How does a small protein grip a surface that is greasy in the middle and charged around the edges? A nonpolar side chain suits the middle but wastes the charges, while a charged one must find its opposite and avoid its like. This is the problem on the DUF6916 domain-containing protein from Azospirillaceae, where exposed strands carry oily residues beside acids and bases. The binder is a nanobody, a single antibody domain that makes contact through three loops, CDR1, CDR2 and CDR3. Every structure and every verdict below is computed; none is measured in a laboratory.

Target sequence: MLTYEAAKAVEGSAFTIQAGAGPTLPLTLVEVQLGRCRTPPPGLPQPFSLYLKGTPRVMCPQGTYVLENGTLGRLEVFVVPVGDDPETGEFLYQVIFN

Starting nanobody, the first parent: QVQLVESGGGLVQAGDSLRVSCAGSGFISDFKSVGWFRQAPGKEREFVASIFSDGITFYADSVRGRFTISRDNAESMMYLQMNSLKPEDTAVYYCAASHNSYGGRDDPDSVDYWGQGTQVTVSS

This is the structural model for those sequences.
């Protein structure tokens, strides 16, 4: 189970994203943000979000993808595009962990 | 201290275009994000668009595809180009500067500096 602390420790690092047999595309983890003002019950992890930037000129539609990172390994997560940089063609994606 | 001054508001008809501008007295490039919120009568101030220091832009779903945010750091200016205007776009438009994170981009409480606002009215 991925925790906020484990994710925060790799902020700034490289990831890749892939849908099924589709291409593997580059991402960078640019921000790890704690969930809004919530104290989880004892034994449950803190909610948090990842923000990942990349996939130049290829928008990954909202859906389930495999992310890979050298430290965290393989993650199967729901990914939502939330922003873009029109100059570079990069997209910003959000992944929420509850 | 940073001061933000909006201009370019006005009365237009549905379907028209309008550009509002925001001039910063300091370096708006020193903020992590700059953007626009709007407030219609009787409603809460709501997020419209922002641009972050790394170049990432965000838009509220209600304006995506119609509005374009841009900035000119050399002139300390930010712009919101509003195309295909609708009566529901009628509001006071506020320039905002912040050190917020991506996750806080749409929270008015995360804004460090506000402009005074410029009225945009879209008639049928």
């Amino acid at each position: 189970m991925l925790t906020y602390e484990a994710a925060k420790a790799v902020e700034g690092s490289a990831f890749t994203i892939q849908a099924g047999a589709g291409p593997t595309l580059p991402l960078t983890l640019v921000e790890v943000q704690l969930g809004r003002c919530r104290t989880p019950p004892p034994g449950l992890p803190q909610p948090f979000s990842l923000y990942l930037k990349g996939t130049p000129r290829v928008m990954c539609p909202q859906g389930t993808y495999v992310l890979e990172n050298g430290t965290l390994g393989r993650l199967e997560v729901f990914v939502v595009p939330v922003g873009d940089d029109p100059e570079t063609g990069e997209f910003l994606y959000q992944v929420i962990f509850n | 201290q940073v001061q933000l001054v909006e201009s370019g508001g006005g009365l237009v008809q549905a379907g028209d275009s309008l550009r509002v501008s925001c001039a910063g007295s300091g370096f708006i490039s020193d903020f992590k994000s700059v953007g626009w919120f709007r407030q219609a009568p009787g409603k809460e101030r709501e997020f419209v668009a922002s641009i972050f220091s790394d170049g990432i832009t965000f838009y509220a779903d209600s304006v995506r595809g119609r509005f374009t945010i841009s900035r000119d750091n050399a002139e300390s200016m930010m712009y919101l180009q509003m195309n295909s205007l609708k009566p529901e776009d009628t509001a006071v438009y506020y320039c905002a500067a912040s050190h917020n994170s991506y996750g806080g981009r749409d929270d008015p409480d995360s804004v460090d500096y506000w402009g005074q606002g410029t009225q945009v009215t879209v008639s049928s």

Residues are numbered sequentially along each chain. On the target, Val30, Tyr51, Val82 and Leu92 offer nonpolar or aromatic surface, Glu31, Asp84 and Asp85 are negative, and Arg36 and Lys53 are positive. In the parent, CDR1 Lys32 forms a salt bridge with target Glu31, and CDR2 Asp54 forms one with target Lys53. CDR2 Ile56 and Phe58 cover nonpolar surface, Thr57 hydrogen-bonds to Asp84, and CDR3 supplies Ser101 and Tyr102.

Begin in CDR3 with Tyr102Val/Arg105Ile. The parent's Tyr102 lies against target Val30, Glu31, Tyr51 and Leu92, and its backbone hydrogen-bonds to Glu31; Arg105 only grazes Tyr51 and Val82. Can two smaller, purely nonpolar side chains do the job?

Result: the mutant is a far poorer predicted binder, and the parent stays. The model settles on no reliable placement, so there are no new contacts to read. Losing the broad aromatic ring is a likely reason, but the two swaps are not separated.

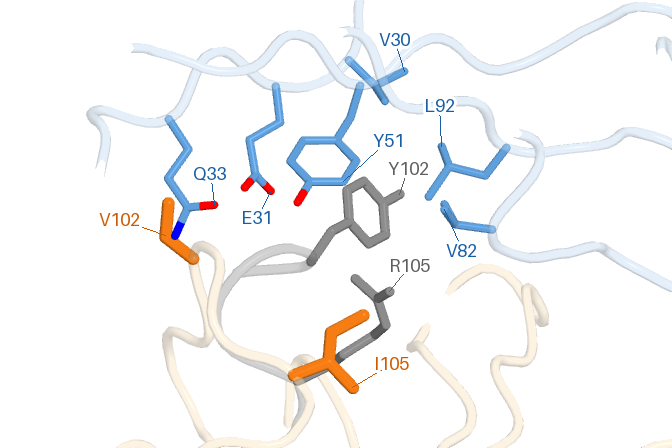
Tyr102Val/Arg105Ile laid onto the earlier design's pose, with the old side chains gray, the new ones orange, and target residues including Val30, Glu31, Tyr51 and Leu92 blue. In every panel, a dashed line is a polar contact in that particular model; the text counts only contacts that most of the models share.

Next, Gly55Ser/Arg105Trp. Gly55, in CDR2, lightly touches target Asp84, Asp85 and Pro86, and Arg105 still grazes Tyr51 and Val82. What do a small hydroxyl and a large ring bring?

Result: predicted affinity falls sharply, and the parent stays. Ser55 keeps the light contacts and adds Glu87, while Trp105 rests on Val82. These contacts look no worse than before, so they don't explain the fall.

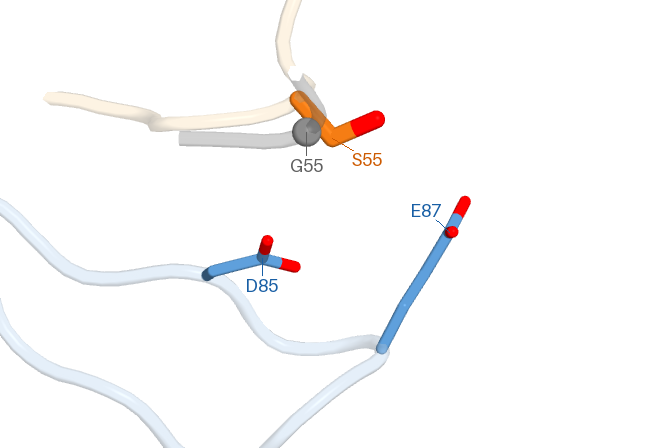
Gly55Ser in close-up, with target residues Asp85 and Glu87.

Now Gly55Thr/Tyr102Phe. Gly55 has its faint contacts with Asp84, Asp85 and Pro86; Tyr102 has its four neighbors and its backbone bond to Glu31. Phenylalanine keeps the ring and drops only the hydroxyl. Is that enough?

Result: the pair is predicted to be strongly deleterious, and the parent stays. No dependable pose emerges, and nothing here says which swap is responsible.

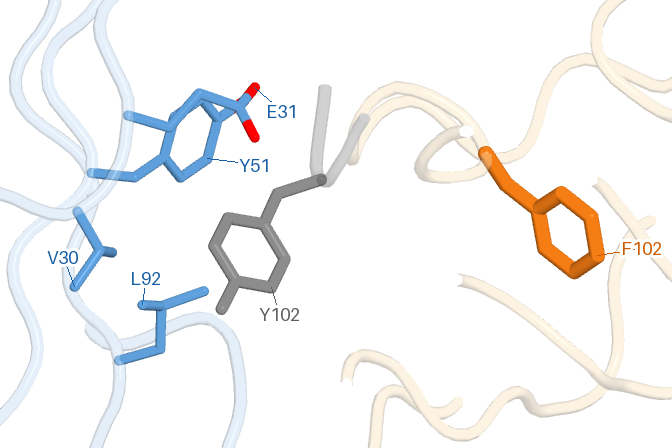
Tyr102Phe laid onto the earlier design's pose, near target residues Val30, Glu31, Tyr51 and Leu92.

Consider Gly55Ser by itself. The glycine it replaces barely reaches Asp84, Asp85 and Pro86. Does one added hydroxyl matter?

Result: the mutant is predicted to weaken binding, plainly though not drastically, so the parent stays. Ser55 makes the same light contacts plus Glu87, and binder Asp106 gains a salt bridge with Arg36. But Asp54 loses its salt bridge with Lys53, and Ile56 loses its contact with Asp84. Perhaps the side chain at 55 disturbs its neighbors in the loop.

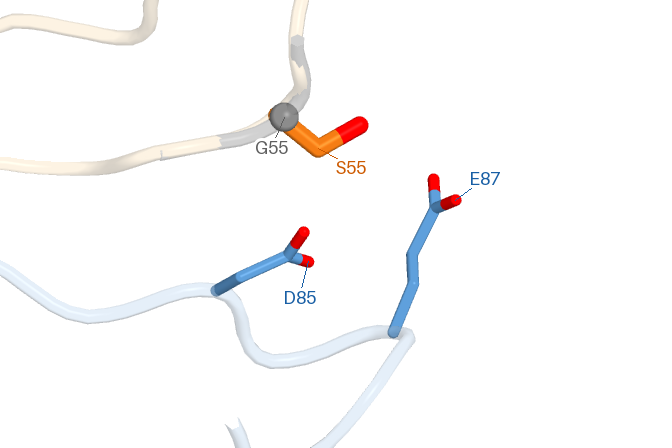
Gly55Ser as a single swap, with target residues Asp85 and Glu87.

What of four swaps together, Lys32Asn/Thr57His/Tyr102Val/Gly103His? Lys32 pairs with Glu31. Thr57 bonds to Asp84 backbone to backbone, and its side chain also bonds to that residue's backbone. Tyr102 covers Val30, Glu31, Tyr51 and Leu92, with its backbone bond to Glu31, and Gly103 lightly touches Glu31, Gln33 and Tyr51.

Result: a large predicted loss, and the parent stays. The model offers no trustworthy arrangement. Asn32 has no charge to offer Glu31, which may contribute, but no single swap can be blamed.

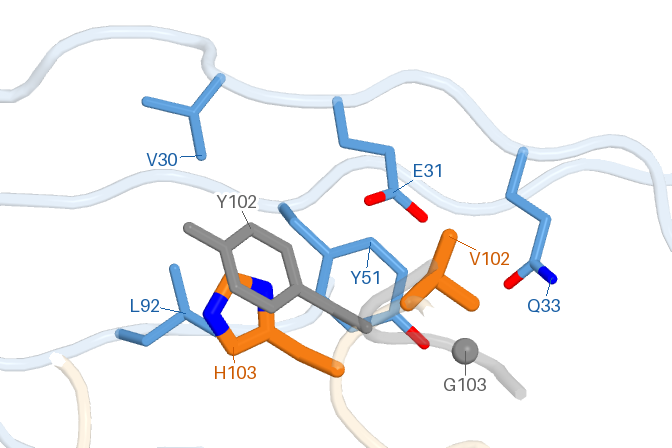
Tyr102Val and Gly103His laid onto the earlier design's pose, near target residues Glu31, Gln33, Tyr51 and Leu92.

Return to Tyr102Phe, this time alone. The tyrosine touches Val30, Glu31, Tyr51 and Leu92, and its bond to Glu31 comes from the backbone, which phenylalanine also has. What, then, is the hydroxyl worth?

Result: the single swap is predicted to be strongly deleterious, and the parent stays. Again there is no pose to rely on. The listed contacts don't account for so large a fall; the inference is simply that the polar hydroxyl matters here.

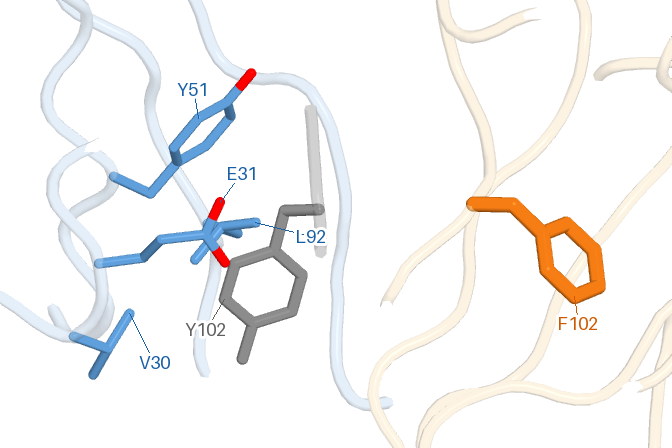
Tyr102Phe as a single swap, laid onto the earlier design's pose beside target residues Val30, Glu31, Tyr51 and Leu92.

Two places further along CDR3 comes Gly104Asp. The glycine barely touches target Gln33, and positively charged Arg36 is close by. What does a negative side chain do here?

Result: the mutant is a better predicted binder and becomes the new parent. Asp104 hydrogen-bonds to Gln33 and forms a salt bridge with Arg36. Opposite charges meeting is the likely reason.

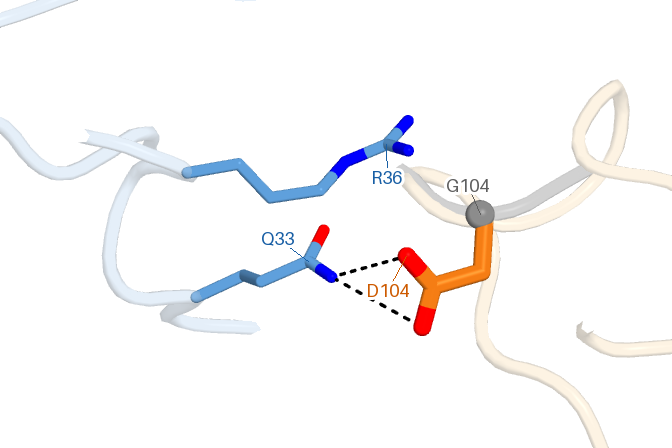
Gly104Asp in close-up, with target residues Gln33 and Arg36.

With Asp104 in place, take Gly55Thr/Ile56Val/Thr57Leu/Asp107Asn. Gly55 has its faint contacts with Asp84, Asp85 and Pro86. Ile56 lies against Lys53, Gly83, Asp84, Asp85 and Leu92, Thr57 makes its two hydrogen bonds to Asp84, and Asp107 grazes Arg36. Can this stretch of CDR2 be rebuilt?

Result: predicted affinity drops steeply, and the parent stays. No confident placement comes back. Leu57 cannot replace the threonine's side-chain hydrogen bond, one plausible cost among four entangled swaps.

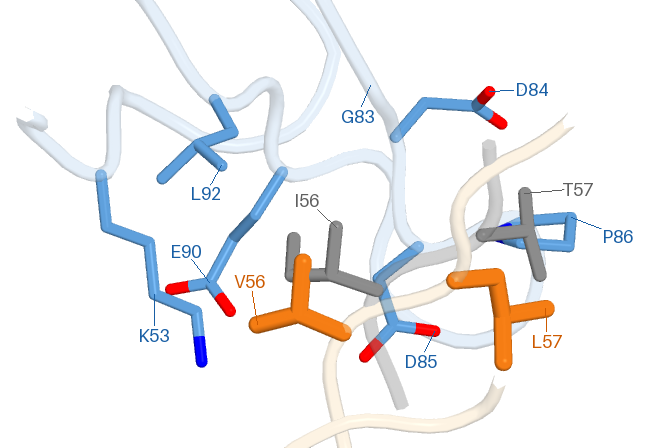
Ile56Val and Thr57Leu in close-up, with target residues including Lys53, Asp84, Asp85 and Leu92.

Now Asp54Phe/Gly55Lys/Ile56Lys/Asp104Asn. Asp54 pairs with Lys53, Gly55 touches Asp84, Asp85 and Pro86 lightly, and Ile56 covers Lys53, Gly83, Asp84, Asp85 and Leu92. Asp104 holds Gln33 and Arg36. How does the site respond when two acids leave and two lysines arrive?

Result: the mutant is predicted to bind far more weakly, and the parent stays. The model finds no pose it can support. The set gives up the negative partners of both Lys53 and Arg36, a likely part of the trouble, though the shares can't be divided.

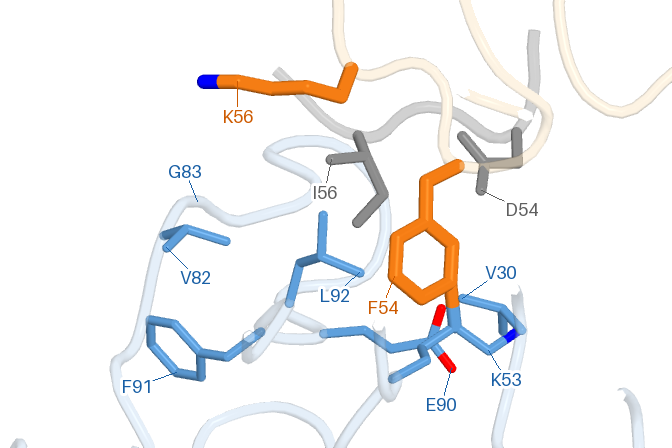
Asp54Phe and Ile56Lys in close-up, with target residues including Lys53, Val82, Gly83 and Leu92.

Gly103Leu is a single swap. In this parent the backbone of Gly103 hydrogen-bonds to Gln33. Would an oily side chain add useful cover?

Result: a severe predicted loss, and the parent stays. With no dependable pose, the contacts can't say why. Leucine offers nothing polar to polar Gln33, which may be part of it.

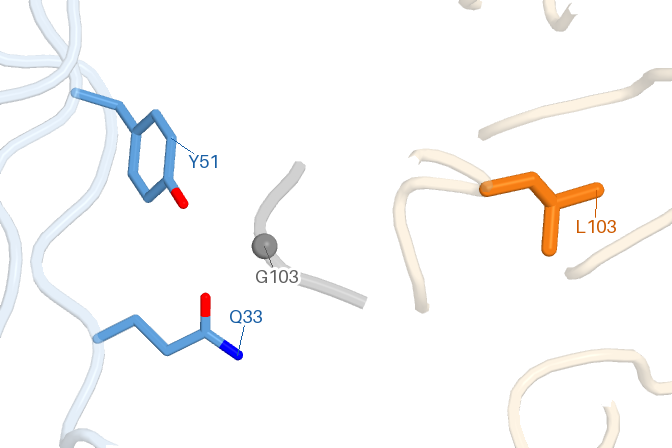
Gly103Leu laid onto the earlier design's pose, beside target residues Gln33 and Tyr51.

In CDR2, try Gly55Thr/Phe58Arg. Gly55 has only light contacts with Asp84, Asp85 and Pro86, while Phe58 covers Val82, Gly83 and Leu92. Can a charged chain stand in for that ring?

Result: the pair is predicted to be highly deleterious, and the parent stays. No reliable pose appears. Arginine's charge suits nonpolar Val82 and Leu92 poorly, a reasonable suspicion, but Thr55 came along too.

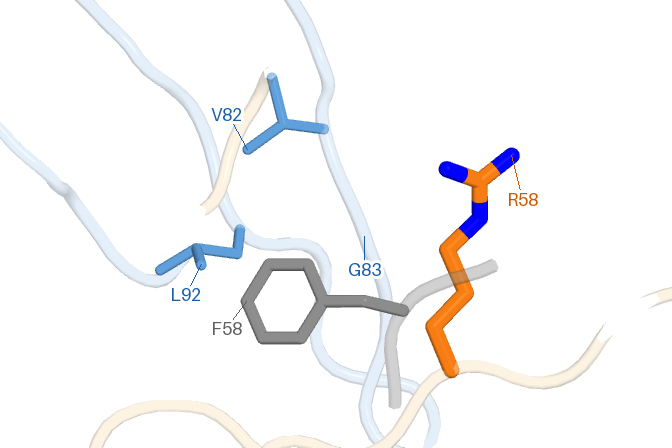
Phe58Arg in close-up, with target residues Val82, Gly83 and Leu92.

Back in CDR3, Gly103Asn/Asp107Trp. Gly103 gives its backbone hydrogen bond to Gln33, and Asp107 grazes Arg36. Asparagine is polar and tryptophan is broad. Does either find a partner?

Result: the mutant is a much poorer predicted binder, and the parent stays. Asn103 only brushes Arg36 and Tyr51, and Trp107 holds no lasting contact. The Asp54 salt bridge with Lys53 disappears, as do the hydrogen bonds from Ser101 and Asp104 to Gln33. Those lost polar contacts probably matter, whichever swap causes them.

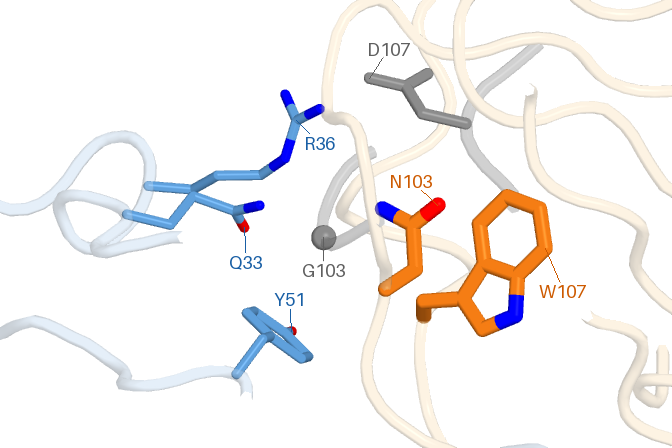
Gly103Asn and Asp107Trp in close-up, with target residues Gln33, Arg36 and Tyr51.

What about Gly55Ser/Tyr102Arg/Gly103Leu/Asp104Trp? Here Gly55 lightly touches Asp84, Asp85 and Pro86, and Tyr102 covers Val30, Glu31, Tyr51 and Leu92 with its backbone bonded to Glu31. Gly103's backbone bonds to Gln33, and Asp104 holds Gln33 and Arg36.

Result: predicted binding collapses, and the parent stays. The model gives no believable placement. Gly103Leu alone is already predicted to be costly, so the other three swaps remain unjudged, though Trp104 can't offer Arg36 a negative charge.

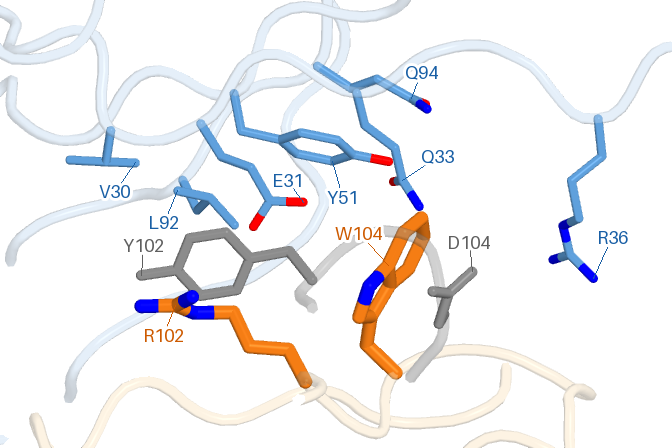
Tyr102Arg and Asp104Trp laid onto the earlier design's pose, near target residues including Glu31, Gln33, Arg36 and Tyr51.

Tyr102Lys/Asp107Ser asks a sharper question. Tyr102 has its four neighbors and its backbone bond to Glu31, and Asp107 grazes Arg36. If Glu31 is negative, is a positive chain at 102 a fair trade for the ring?

Result: the mutant is predicted to be far worse, and the parent stays. Lys102 does form a salt bridge with Glu31 and still lies against Tyr51 and Leu92, while Ser107 finds nothing lasting. Elsewhere, Thr57 reaches Pro86, Arg64 pairs with Asp84, and Gly103's backbone bonds to Tyr51. Against this, Asp54 loses Lys53, Ser101 loses Glu31, and Asp104 loses its bond to Gln33. The new charge pair seems not to repay what goes missing.

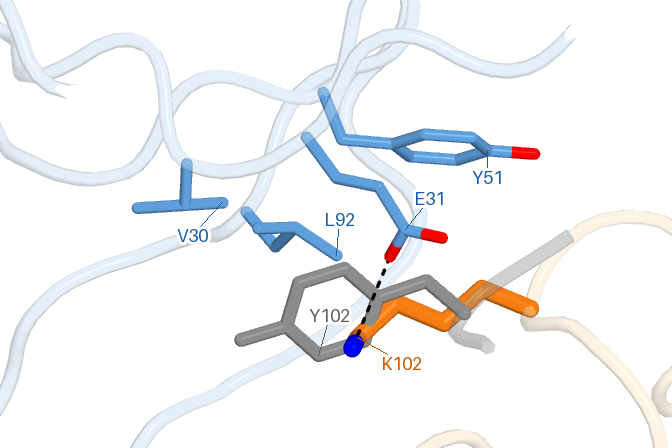
Tyr102Lys in close-up, with target residues Val30, Glu31, Tyr51 and Leu92.

Then Phe58Leu/Ser101Asn/Gly103Phe/Asp104Tyr. Phe58 covers Val82, Gly83 and Leu92; Ser101 hydrogen-bonds to Glu31 and Gln33; Gly103's backbone bonds to Gln33; Asp104 holds Gln33 and Arg36. What happens when all four change?

Result: a very large predicted loss, and the parent stays. No pose earns confidence. Tyr104 lacks the negative charge that Asp104 gives Arg36, one likely cost, but the set can't be untangled.

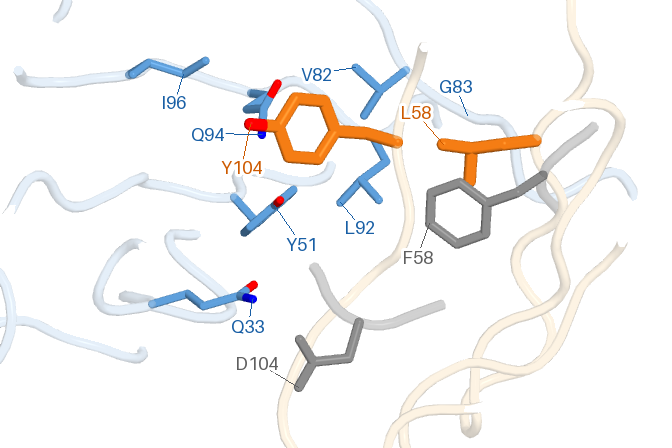
Phe58Leu and Asp104Tyr in close-up, with target residues including Gln33, Tyr51, Val82 and Leu92.

Arg105Tyr stands alone. Arg105 merely grazes Tyr51 and Val82. Could an aromatic ring make more of them?

Result: the swap is predicted to be deleterious, a plain loss rather than a collapse, and the parent stays. Tyr105 keeps no steady contact, and Ser101 loses its hydrogen bond to Glu31. That lost bond may explain some of the fall.

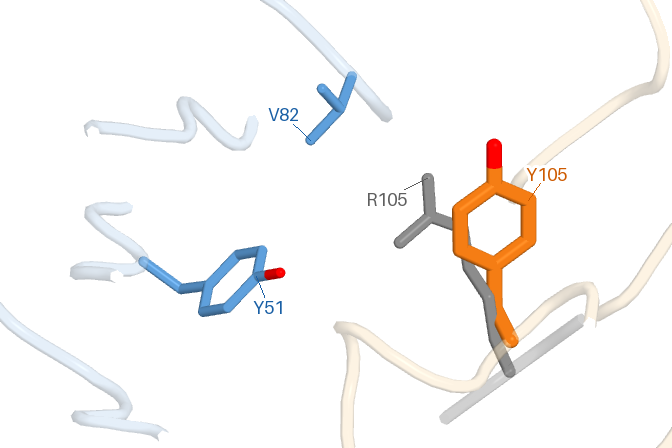
Arg105Tyr in close-up, with target residues Tyr51 and Val82.

Now Thr57His/Asp107Tyr. Thr57 makes a backbone-to-backbone bond and a side-chain bond to Asp84's backbone, and Asp107 grazes Arg36. Can two rings improve on these?

Result: predicted affinity rises, and this mutant becomes the parent. His57 keeps the backbone pairing, gives up the side-chain bond and covers Pro86. Tyr107 lies against Arg36, and binder Asp109 gains a salt bridge with the same arginine. The fuller engagement of Arg36 is a likely reason, but the credit belongs to the pair.

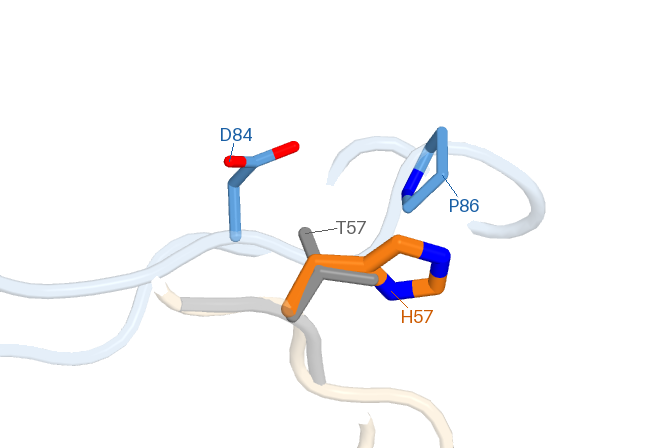
Thr57His in close-up, with target residues Asp84 and Pro86.

From this parent, Lys32Arg/His57Thr/Asn100Gly/Gly103Arg. Lys32 pairs with Glu31, His57 has its backbone bond to Asp84 and its contact with Pro86, Asn100 touches nothing steadily, and Gly103's backbone bonds to Gln33. Does a long positive chain at 103 fit, with Arg36 so near?

Result: the set is predicted to be beneficial and becomes the parent. Arg32 keeps the salt bridge, Thr57 recovers its side-chain bond, and Gly100 still touches nothing. Arg103 lies along Gln33, Gly35 and Arg36, and its side chain hydrogen-bonds to the backbone of Leu34. There are costs: like charges sit close at Arg36, Ser101 loses Gln33, and Tyr102 loses Val30 and its backbone bond to Glu31. Arg103's added contacts probably help outweigh them, though four swaps share the gain.

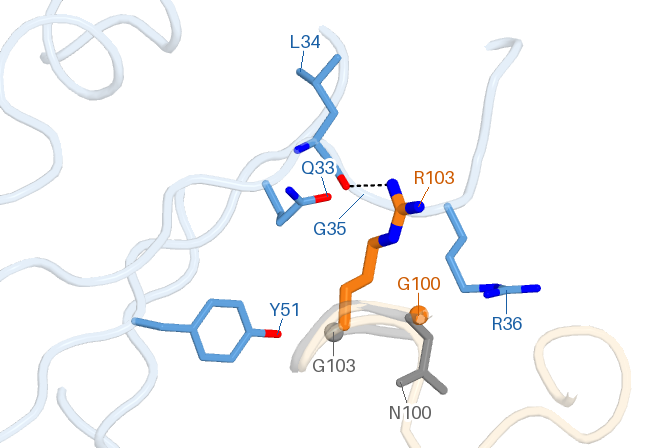
Asn100Gly and Gly103Arg in close-up, with target residues including Gln33, Leu34, Gly35 and Arg36.

Last, Tyr102Phe/Arg103Gln. Tyr102 now covers Glu31, Tyr51 and Leu92. Arg103 covers Gln33, Gly35 and Arg36, bonds to Leu34's backbone, and has that like charge nearby. Does a neutral side chain at 103 ease the strain?

Result: the mutant is a far poorer predicted binder, and the parent stands. No firm pose appears. Tyr102Phe alone is costly in an earlier parent, so this pair says little about Gln103.

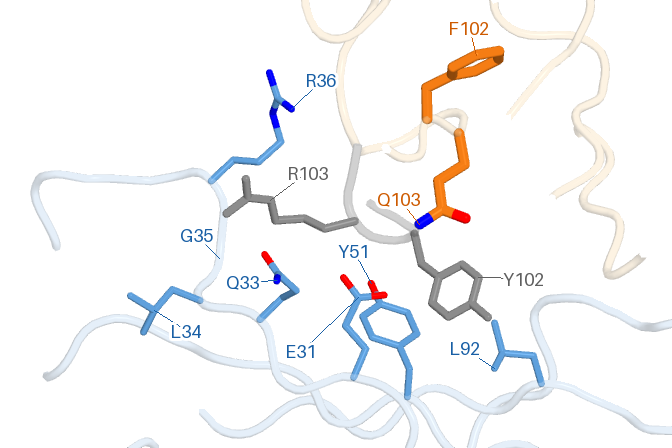
Tyr102Phe and Arg103Gln laid onto the earlier design's pose, near target residues including Glu31, Leu34, Arg36 and Tyr51.

The overall best is therefore the parent carrying Lys32Arg, Asn100Gly, Gly103Arg, Gly104Asp and Asp107Tyr, with Thr57 back as it began. It is predicted to bind far better than the starting nanobody.

Final sequence: QVQLVESGGGLVQAGDSLRVSCAGSGFISDFRSVGWFRQAPGKEREFVASIFSDGITFYADSVRGRFTISRDNAESMMYLQMNSLKPEDTAVYYCAASHGSYRDRDYPDSVDYWGQGTQVTVSS

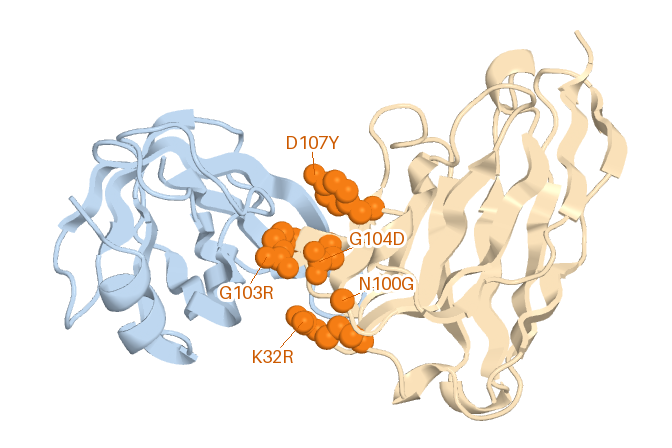
The whole final complex, target pale blue and binder pale orange, with side chains that differ from the start shown as orange spheres.

So what does this target want from a binder? The predictions favor tyrosine at 102 most clearly: phenylalanine fails alone, and valine, lysine and arginine fail in company. The site seems to want both the ring and its hydroxyl. They also favor serving Arg36 well, with an acid at 104, the best-isolated gain, and probably with Tyr107 and Asp109 beside it.

At 103, leucine alone is predicted to be harmful, while arginine belongs to a successful set, so a long polar chain looks usable despite the like charge. A positive residue at 32 suits Glu31, and Asp54 suits Lys53, although neither has been tested alone. Nonpolar Ile56 and Phe58 match the oily surface, and every set that replaces them fares badly, again without isolating them. Position 57 accepts threonine or histidine within successful sets, and both keep the backbone pairing with Asp84.

What is best avoided? The predictions advise against adding a side chain at Gly55, where even serine alone costs something, and against replacing Arg105, where tyrosine alone does too. More broadly, they disfavor trading away a charge that already has its opposite, or assuming that one new salt bridge repays a lost aromatic ring.